Engineer: The target is a MarR family DNA-binding transcriptional regulator from Flavobacteriaceae: MIIEKELKISKPLPECKRALLNLLFTGNWITDEITSVLKPFDITTQQFNVLRILKGKQGEPCSLQTIQERMINKMSNTTRLVDKLIRKNYVEREQCESNRRKVDITITEEGINMLDLINTAVDEAEMKMTDRLSPADLKELNRLLHKLRTEHYE

The starting design is a 71-residue minibinder: MTTAERLAEGERLIAEAREKYPEKARLADELEAARRRIARWIKRKGSTPENEKPYPHQLKGLVYVAQILLQ

The predicted pose of the binder on its target:
Amino acid sequence: MIIEKELKISKPLPECKRALLNLLFTGNWITDEITSVLKPFDITTQQFNVLRILKGKQGEPCSLQTIQERMINKMSNTTRLVDKLIRKNYVEREQCESNRRKVDITITEEGINMLDLINTAVDEAEMKMTDRLSPADLKELNRLLHKLRTEHYE
Amino acid sequence: MTTAERLAEGERLIAEAREKYPEKARLADELEAARRRIARWIKRKGSTPENEKPYPHQLKGLVYVAQILLQ
Repeated sequence: MIIEKELKISKPLPECKRALLNLLFTGNWITDEITSVLKPFDITTQQFNVLRILKGKQGEPCSLQTIQERMINKMSNTTRLVDKLIRKNYVEREQCESNRRKVDITITEEGINMLDLINTAVDEAEMKMTDRLSPADLKELNRLLHKLRTEHYE
Repeated sequence: MTTAERLAEGERLIAEAREKYPEKARLADELEAARRRIARWIKRKGSTPENEKPYPHQLKGLVYVAQILLQ
């Protein structure tokens, strides 16, 4: 369905505006699909992001500040997200031995196990979301998206 | 369903998905690795009180994801 029909726009759009609206609409569609995948596991996309950040740091504790810096959505309430994950037993909080004013955040074995299951479901959803694009289409899409963001800096 | 039954169900469904959908073989292999990790974790937690065991949730998740791979 073309973007004009999706947004109930009766007038033709300039191509630059159409492209930006398409990117925004498609991004929201992707988020909605991932949210649906996460729903049976009772976690949000932001909680999922926290778990992925912590797994990438496995073996090393992570501060709340480090988690916040690496969040896709910088407006996230990282303390609240971590508290909810602790309640689910996916994340642990411990006082840093070298500095009692710092807390160390780590992912638990239960969190790793659940994240691996969730990652498989998300990967399958990503395959389905992109299955109408050939490998060549995906390469060109990636090239254009990269060009859109980065050529402004040269 | 027992823990052993759910683990066996997951293994069966993963193998079925791998054979039926060769394009999902990598995902099936990843899920089988996850199944084995969960099985080892459950073995180590054998003395945990039943009301504190996370096994039912993890095992339900495993079977659910295996079913997703089968559509």

How does it sit?

Analyst: All structures and outcomes here are predictions, with no measurements behind them. The binder's helix 3 covers a largely hydrophobic patch, with Val65 against the target's Phe41, Leu117, Thr120 and Ala121. Helix 2 follows an acidic stretch, resting Leu27 on the target's Asp123, Glu124 and Met127. Binder Lys24, Arg37 and Arg44 form salt bridges with target Glu124, Asp116 and Glu109, respectively.

Engineer: What does glycine 61 to alanine do in helix 3?

Analyst: It is predicted to strengthen binding, making this the incumbent, the design that changes build on. Glycine only grazes the target's Phe41 and Leu117, whereas alanine nestles against Phe41 and Met114. The methyl probably fills a gap and steadies the helix, outweighing a new approach between binder Lys24 and target Lys128, both positive.

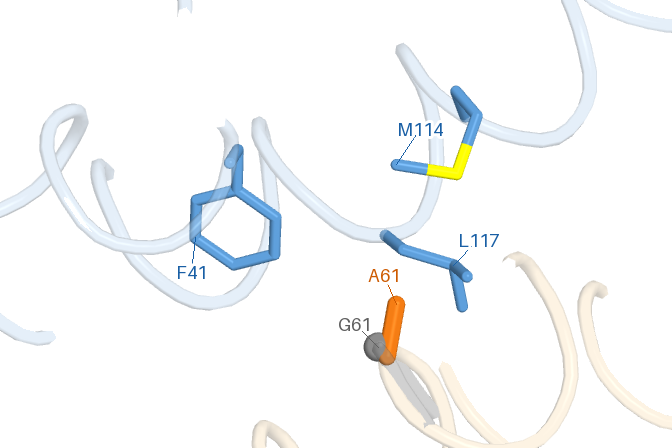
Glycine 61 to alanine near target Phe41, Met114 and Leu117, with the old residue gray, the new orange and the target blue. Dashes in these pictures mark polar contacts in a single prediction; a bond that most other predictions lack is treated as absent in the text.

Engineer: And isoleucine 38 to leucine, in helix 2?

Analyst: Predicted binding is about the same, so isoleucine stays. It lies against the target's Asn113 and Leu117, while leucine just brushes Asn113, and binder Val65 also loses Leu117. These losses appear tolerable.

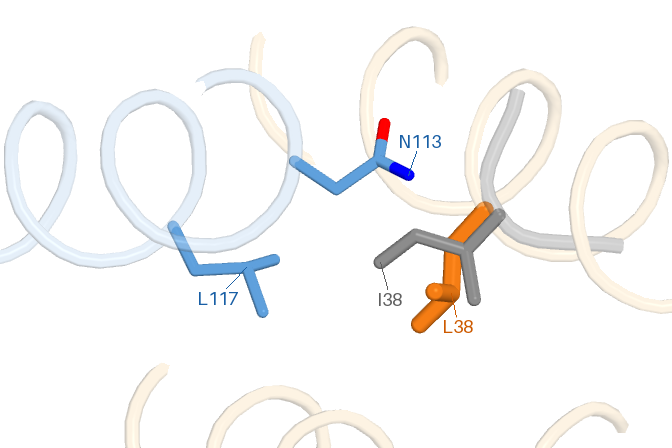
Isoleucine 38 to leucine, with target Asn113 and Leu117.

Engineer: What about leucine 27 to proline?

Analyst: Predicted binding is far weaker, and the change is dropped. Leucine covers the target's Asp123, Glu124 and Met127, but the variant cannot be placed reliably. Proline lacks a backbone amide hydrogen and may disrupt helix 2.

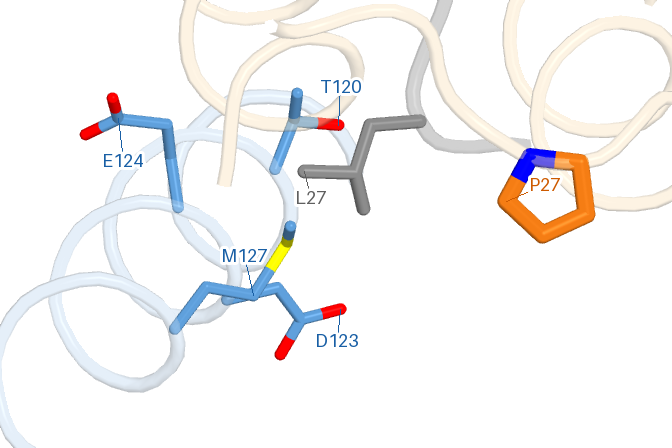
Leucine 27 to proline, overlaid on the earlier pose, with target Thr120, Asp123, Glu124 and Met127.

Engineer: How does glutamate 30 to glutamine fare, on the same helix?

Analyst: It is predicted to strengthen binding and joins the incumbent. Glutamate puts a negative charge beside the target's Asp123. Glutamine, similar in size but neutral, hydrogen bonds to both Asp123 and Thr120, so a likely repulsion gives way to attraction.

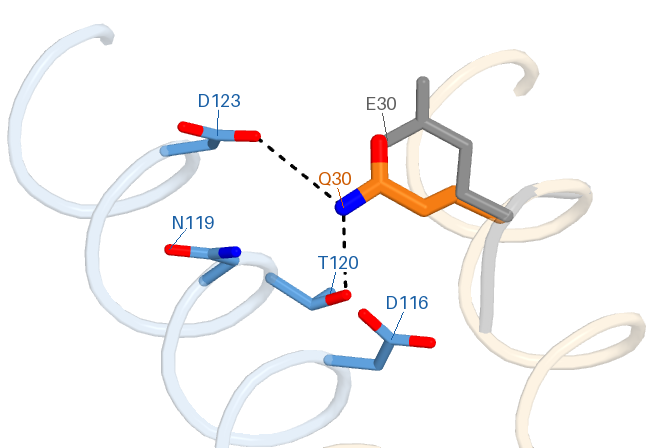
Glutamate 30 to glutamine, with target Asp116, Asn119, Thr120 and Asp123.

Engineer: And leucine 27 to lysine?

Analyst: That is predicted to weaken binding greatly, so leucine remains. No dependable pose emerges. A positive charge might seem suited to the target's Asp123 and Glu124, but leucine's nonpolar fit against them and Met127 probably matters more.

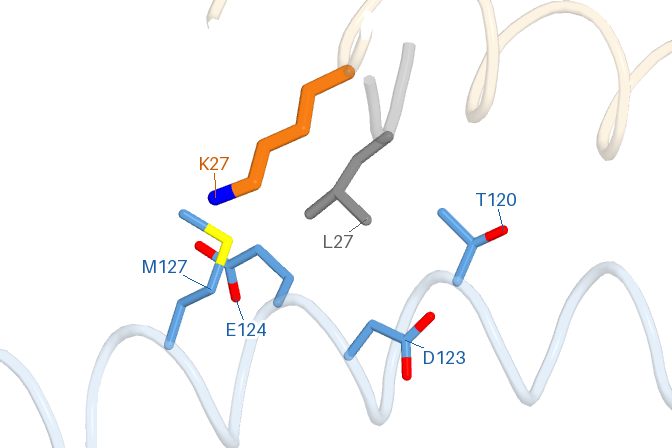
Leucine 27 to lysine, overlaid on the earlier pose, with target Thr120, Asp123, Glu124 and Met127.

Engineer: This round takes alanine 61 to leucine. What happens?

Analyst: Predicted binding holds level, and alanine is kept. Leucine reaches the same target residues, Phe41 and Met114, while binder Gln58 loses Met114 and binder Tyr64 loses Phe41. The extra bulk seems merely to displace its neighbours.

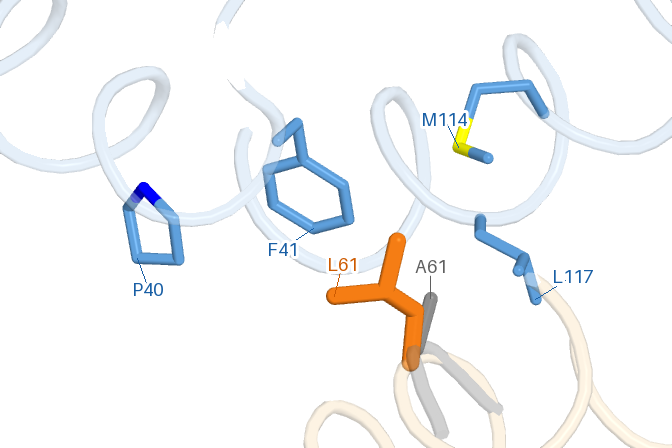
Alanine 61 to leucine, with target Pro40, Phe41, Met114 and Leu117.

Engineer: What of glutamine 58 to alanine, in helix 3?

Analyst: There is no appreciable change in predicted binding, so the incumbent stands. Glutamine hydrogen bonds to the target's Asn113 and Glu110 backbone and leans on Met114; alanine only skims Met114 and Leu117. Those bonds may earn little, since polar groups must shed water to form them.

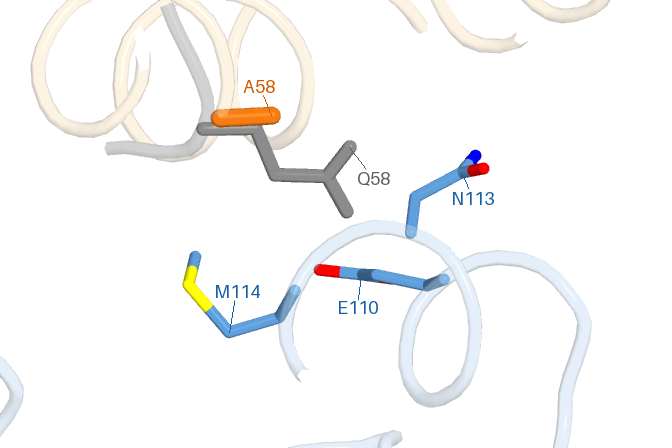
Glutamine 58 to alanine, with target Glu110, Asn113 and Met114.

Engineer: And leucine 27 to tyrosine?

Analyst: Predicted binding is weaker, and leucine stays. Tyrosine still meets the target's Asp123, Glu124 and Met127, but binder Ile68 loses Glu124, even as binder His57 gains a hydrogen bond to target Glu110. The larger ring may shift how the helices sit.

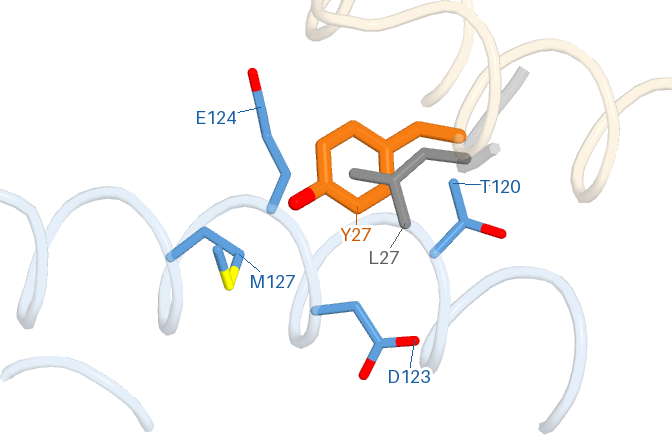
Leucine 27 to tyrosine, with target Thr120, Asp123, Glu124 and Met127.

Engineer: What comes of histidine 57 to phenylalanine, in helix 3?

Analyst: It leaves predicted binding much the same and is not kept. Both rings touch the target's Met114. Phenylalanine trades a hydrogen bond to target Tyr90 for contact with Phe41, and binder Gln58 loses its bond to target Asn113. Gains and losses plausibly cancel.

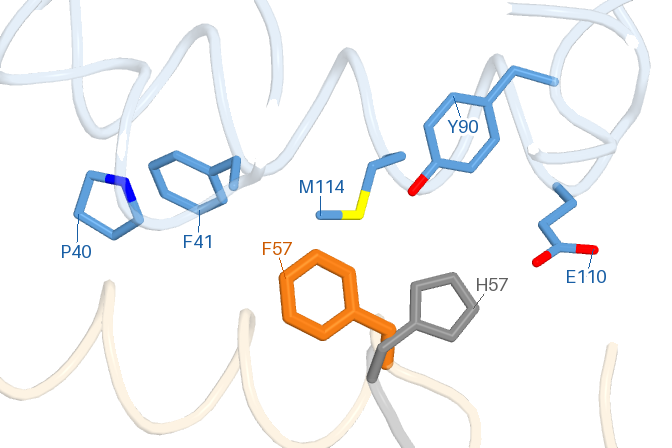
Histidine 57 to phenylalanine, with target Pro40, Phe41, Tyr90, Glu110 and Met114.

Engineer: And leucine 31 to phenylalanine, in helix 2?

Analyst: The change is predicted to weaken binding and is set aside. Leucine sits on the target's Thr120, whereas the ring meets Leu117 instead, and binder Arg37 picks up target Ile112. The contacts don't settle the cause, though the ring may fit this space poorly.

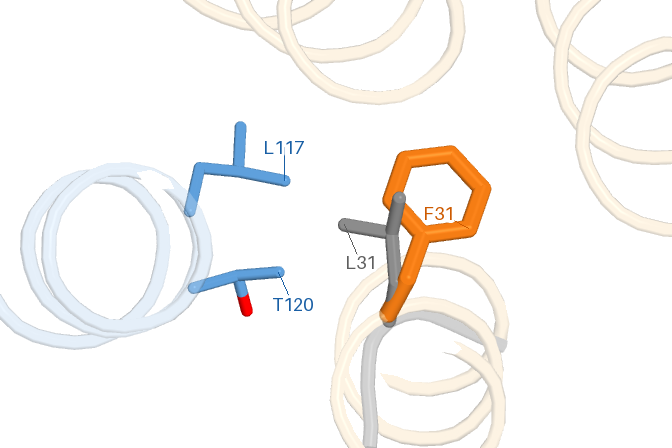
Leucine 31 to phenylalanine, with target Leu117 and Thr120.

Engineer: How about glutamine 58 to leucine?

Analyst: Predicted binding is stronger, and this becomes the incumbent. Leucine gives up the hydrogen bonds to the target's Glu110 and Asn113 but fits against Asn113, Met114 and Leu117. Since alanine makes no difference here, the gain probably comes from burying more hydrophobic surface.

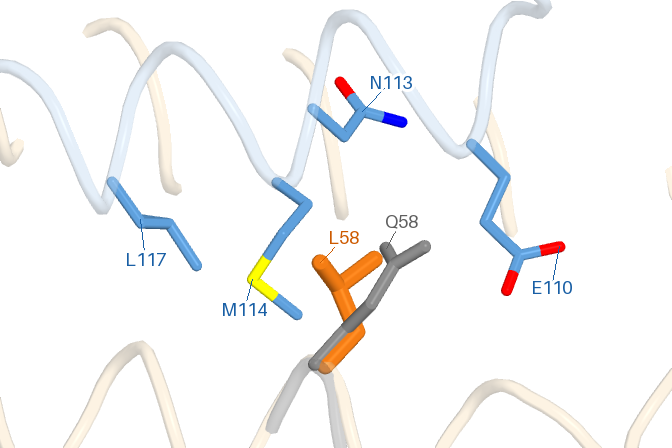
Glutamine 58 to leucine, with target Glu110, Asn113, Met114 and Leu117.

Engineer: What does proline 54 to alanine do in helix 3?

Analyst: Predicted binding is essentially unchanged, so proline remains. Its ring rests on the target's Glu110, which alanine hardly reaches, suggesting that this contact contributes little.

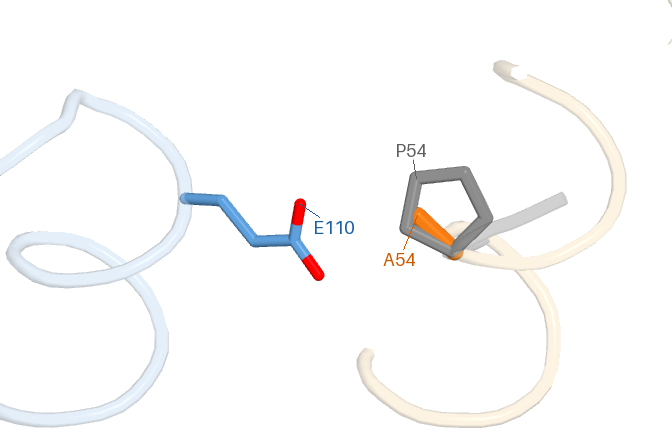
Proline 54 to alanine, with target Glu110.

Engineer: And valine 65 to leucine?

Analyst: It is predicted to weaken binding sharply, and valine stays. Leucine keeps the target's Leu117, Thr120 and Ala121 but loses Phe41, while binder Ile68 comes away from target Glu124. The site seems so snug that one more carbon and different branching upset the fit.

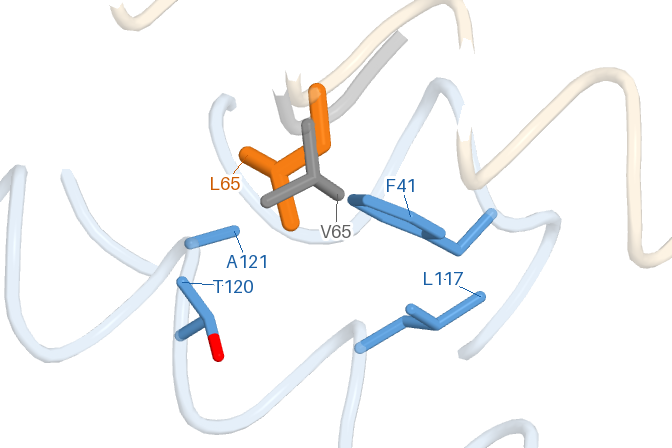
Valine 65 to leucine, with target Phe41, Leu117, Thr120 and Ala121.

Engineer: Next door, what about tyrosine 64 to phenylalanine?

Analyst: Predicted binding is similar, and tyrosine is retained. Either ring lies against the target's Pro40 and Phe41, so the hydroxyl looks dispensable.

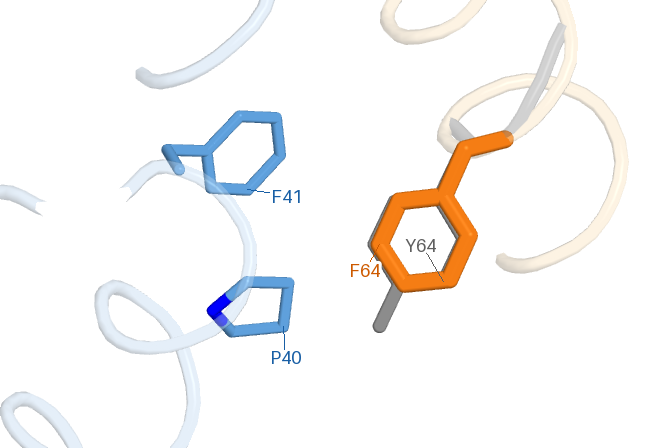
Tyrosine 64 to phenylalanine, with target Pro40 and Phe41.

Engineer: And arginine 44 to lysine, in helix 2?

Analyst: This round leaves predicted binding about where it is, so arginine stays. The shorter lysine loses the salt bridge to the target's Glu109 and finds no lasting partner. The bridge may be worth little, or positive charge nearby may suffice.

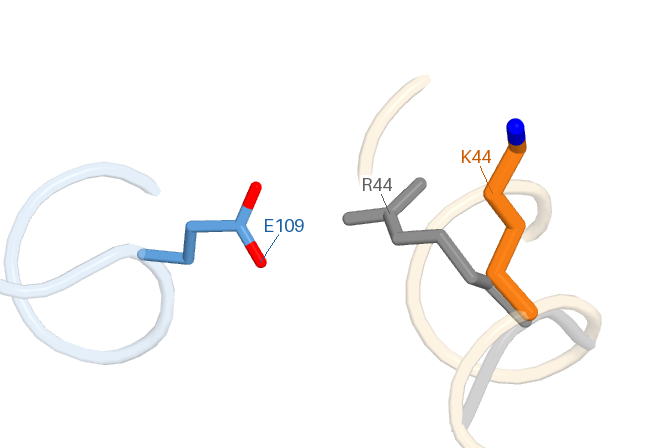
Arginine 44 to lysine, with target Glu109.

Engineer: What happens with valine 65 to phenylalanine?

Analyst: Predicted binding is much weaker, and the incumbent stands. The variant's placement is too uncertain to read contacts from. The ring probably cannot fit where valine sits among the target's Phe41, Leu117, Thr120 and Ala121, consistent with the leucine result.

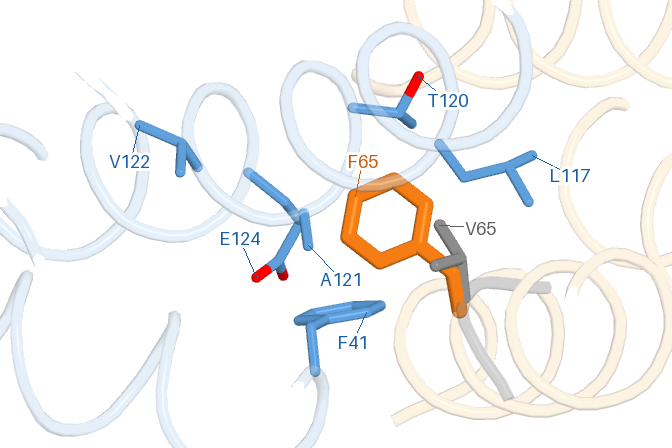
Valine 65 to phenylalanine, overlaid on the earlier pose, with target Phe41, Leu117, Thr120, Ala121, Val122 and Glu124.

Engineer: Which design comes out best overall?

Analyst: This one: MTTAERLAEGERLIAEAREKYPEKARLADQLEAARRRIARWIKRKGSTPENEKPYPHLLKALVYVAQILLQ

It carries glycine 61 to alanine, glutamate 30 to glutamine and glutamine 58 to leucine. Its predicted binding is far stronger than the starting design's, and its interface is modelled with confidence.

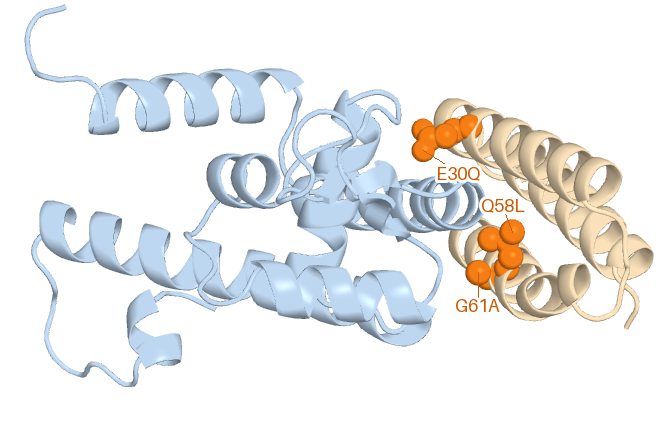
The final complex, with the target pale blue, the binder pale orange and side chains that differ from the start as orange spheres.

Engineer: So what does this target want from a binder?

Analyst: The predictions favor closely fitted nonpolar side chains over the target's Phe41, Met114 and Leu117: leucine at binder position 58, valine at 65, and alanine at 61, where more bulk adds nothing. Along the target's acidic stretch, they favor leucine at binder positions 27 and 31, and a neutral hydrogen bonder at 30, facing target Thr120 and Asp123. Binder positions 38, 44, 54, 57 and 64 each tolerate the one substitute tried. The things to avoid in the binder are glycine at 61, negative charge at 30, an aromatic ring at 27 or 31 and, above all, proline or lysine at 27 and larger side chains at 65.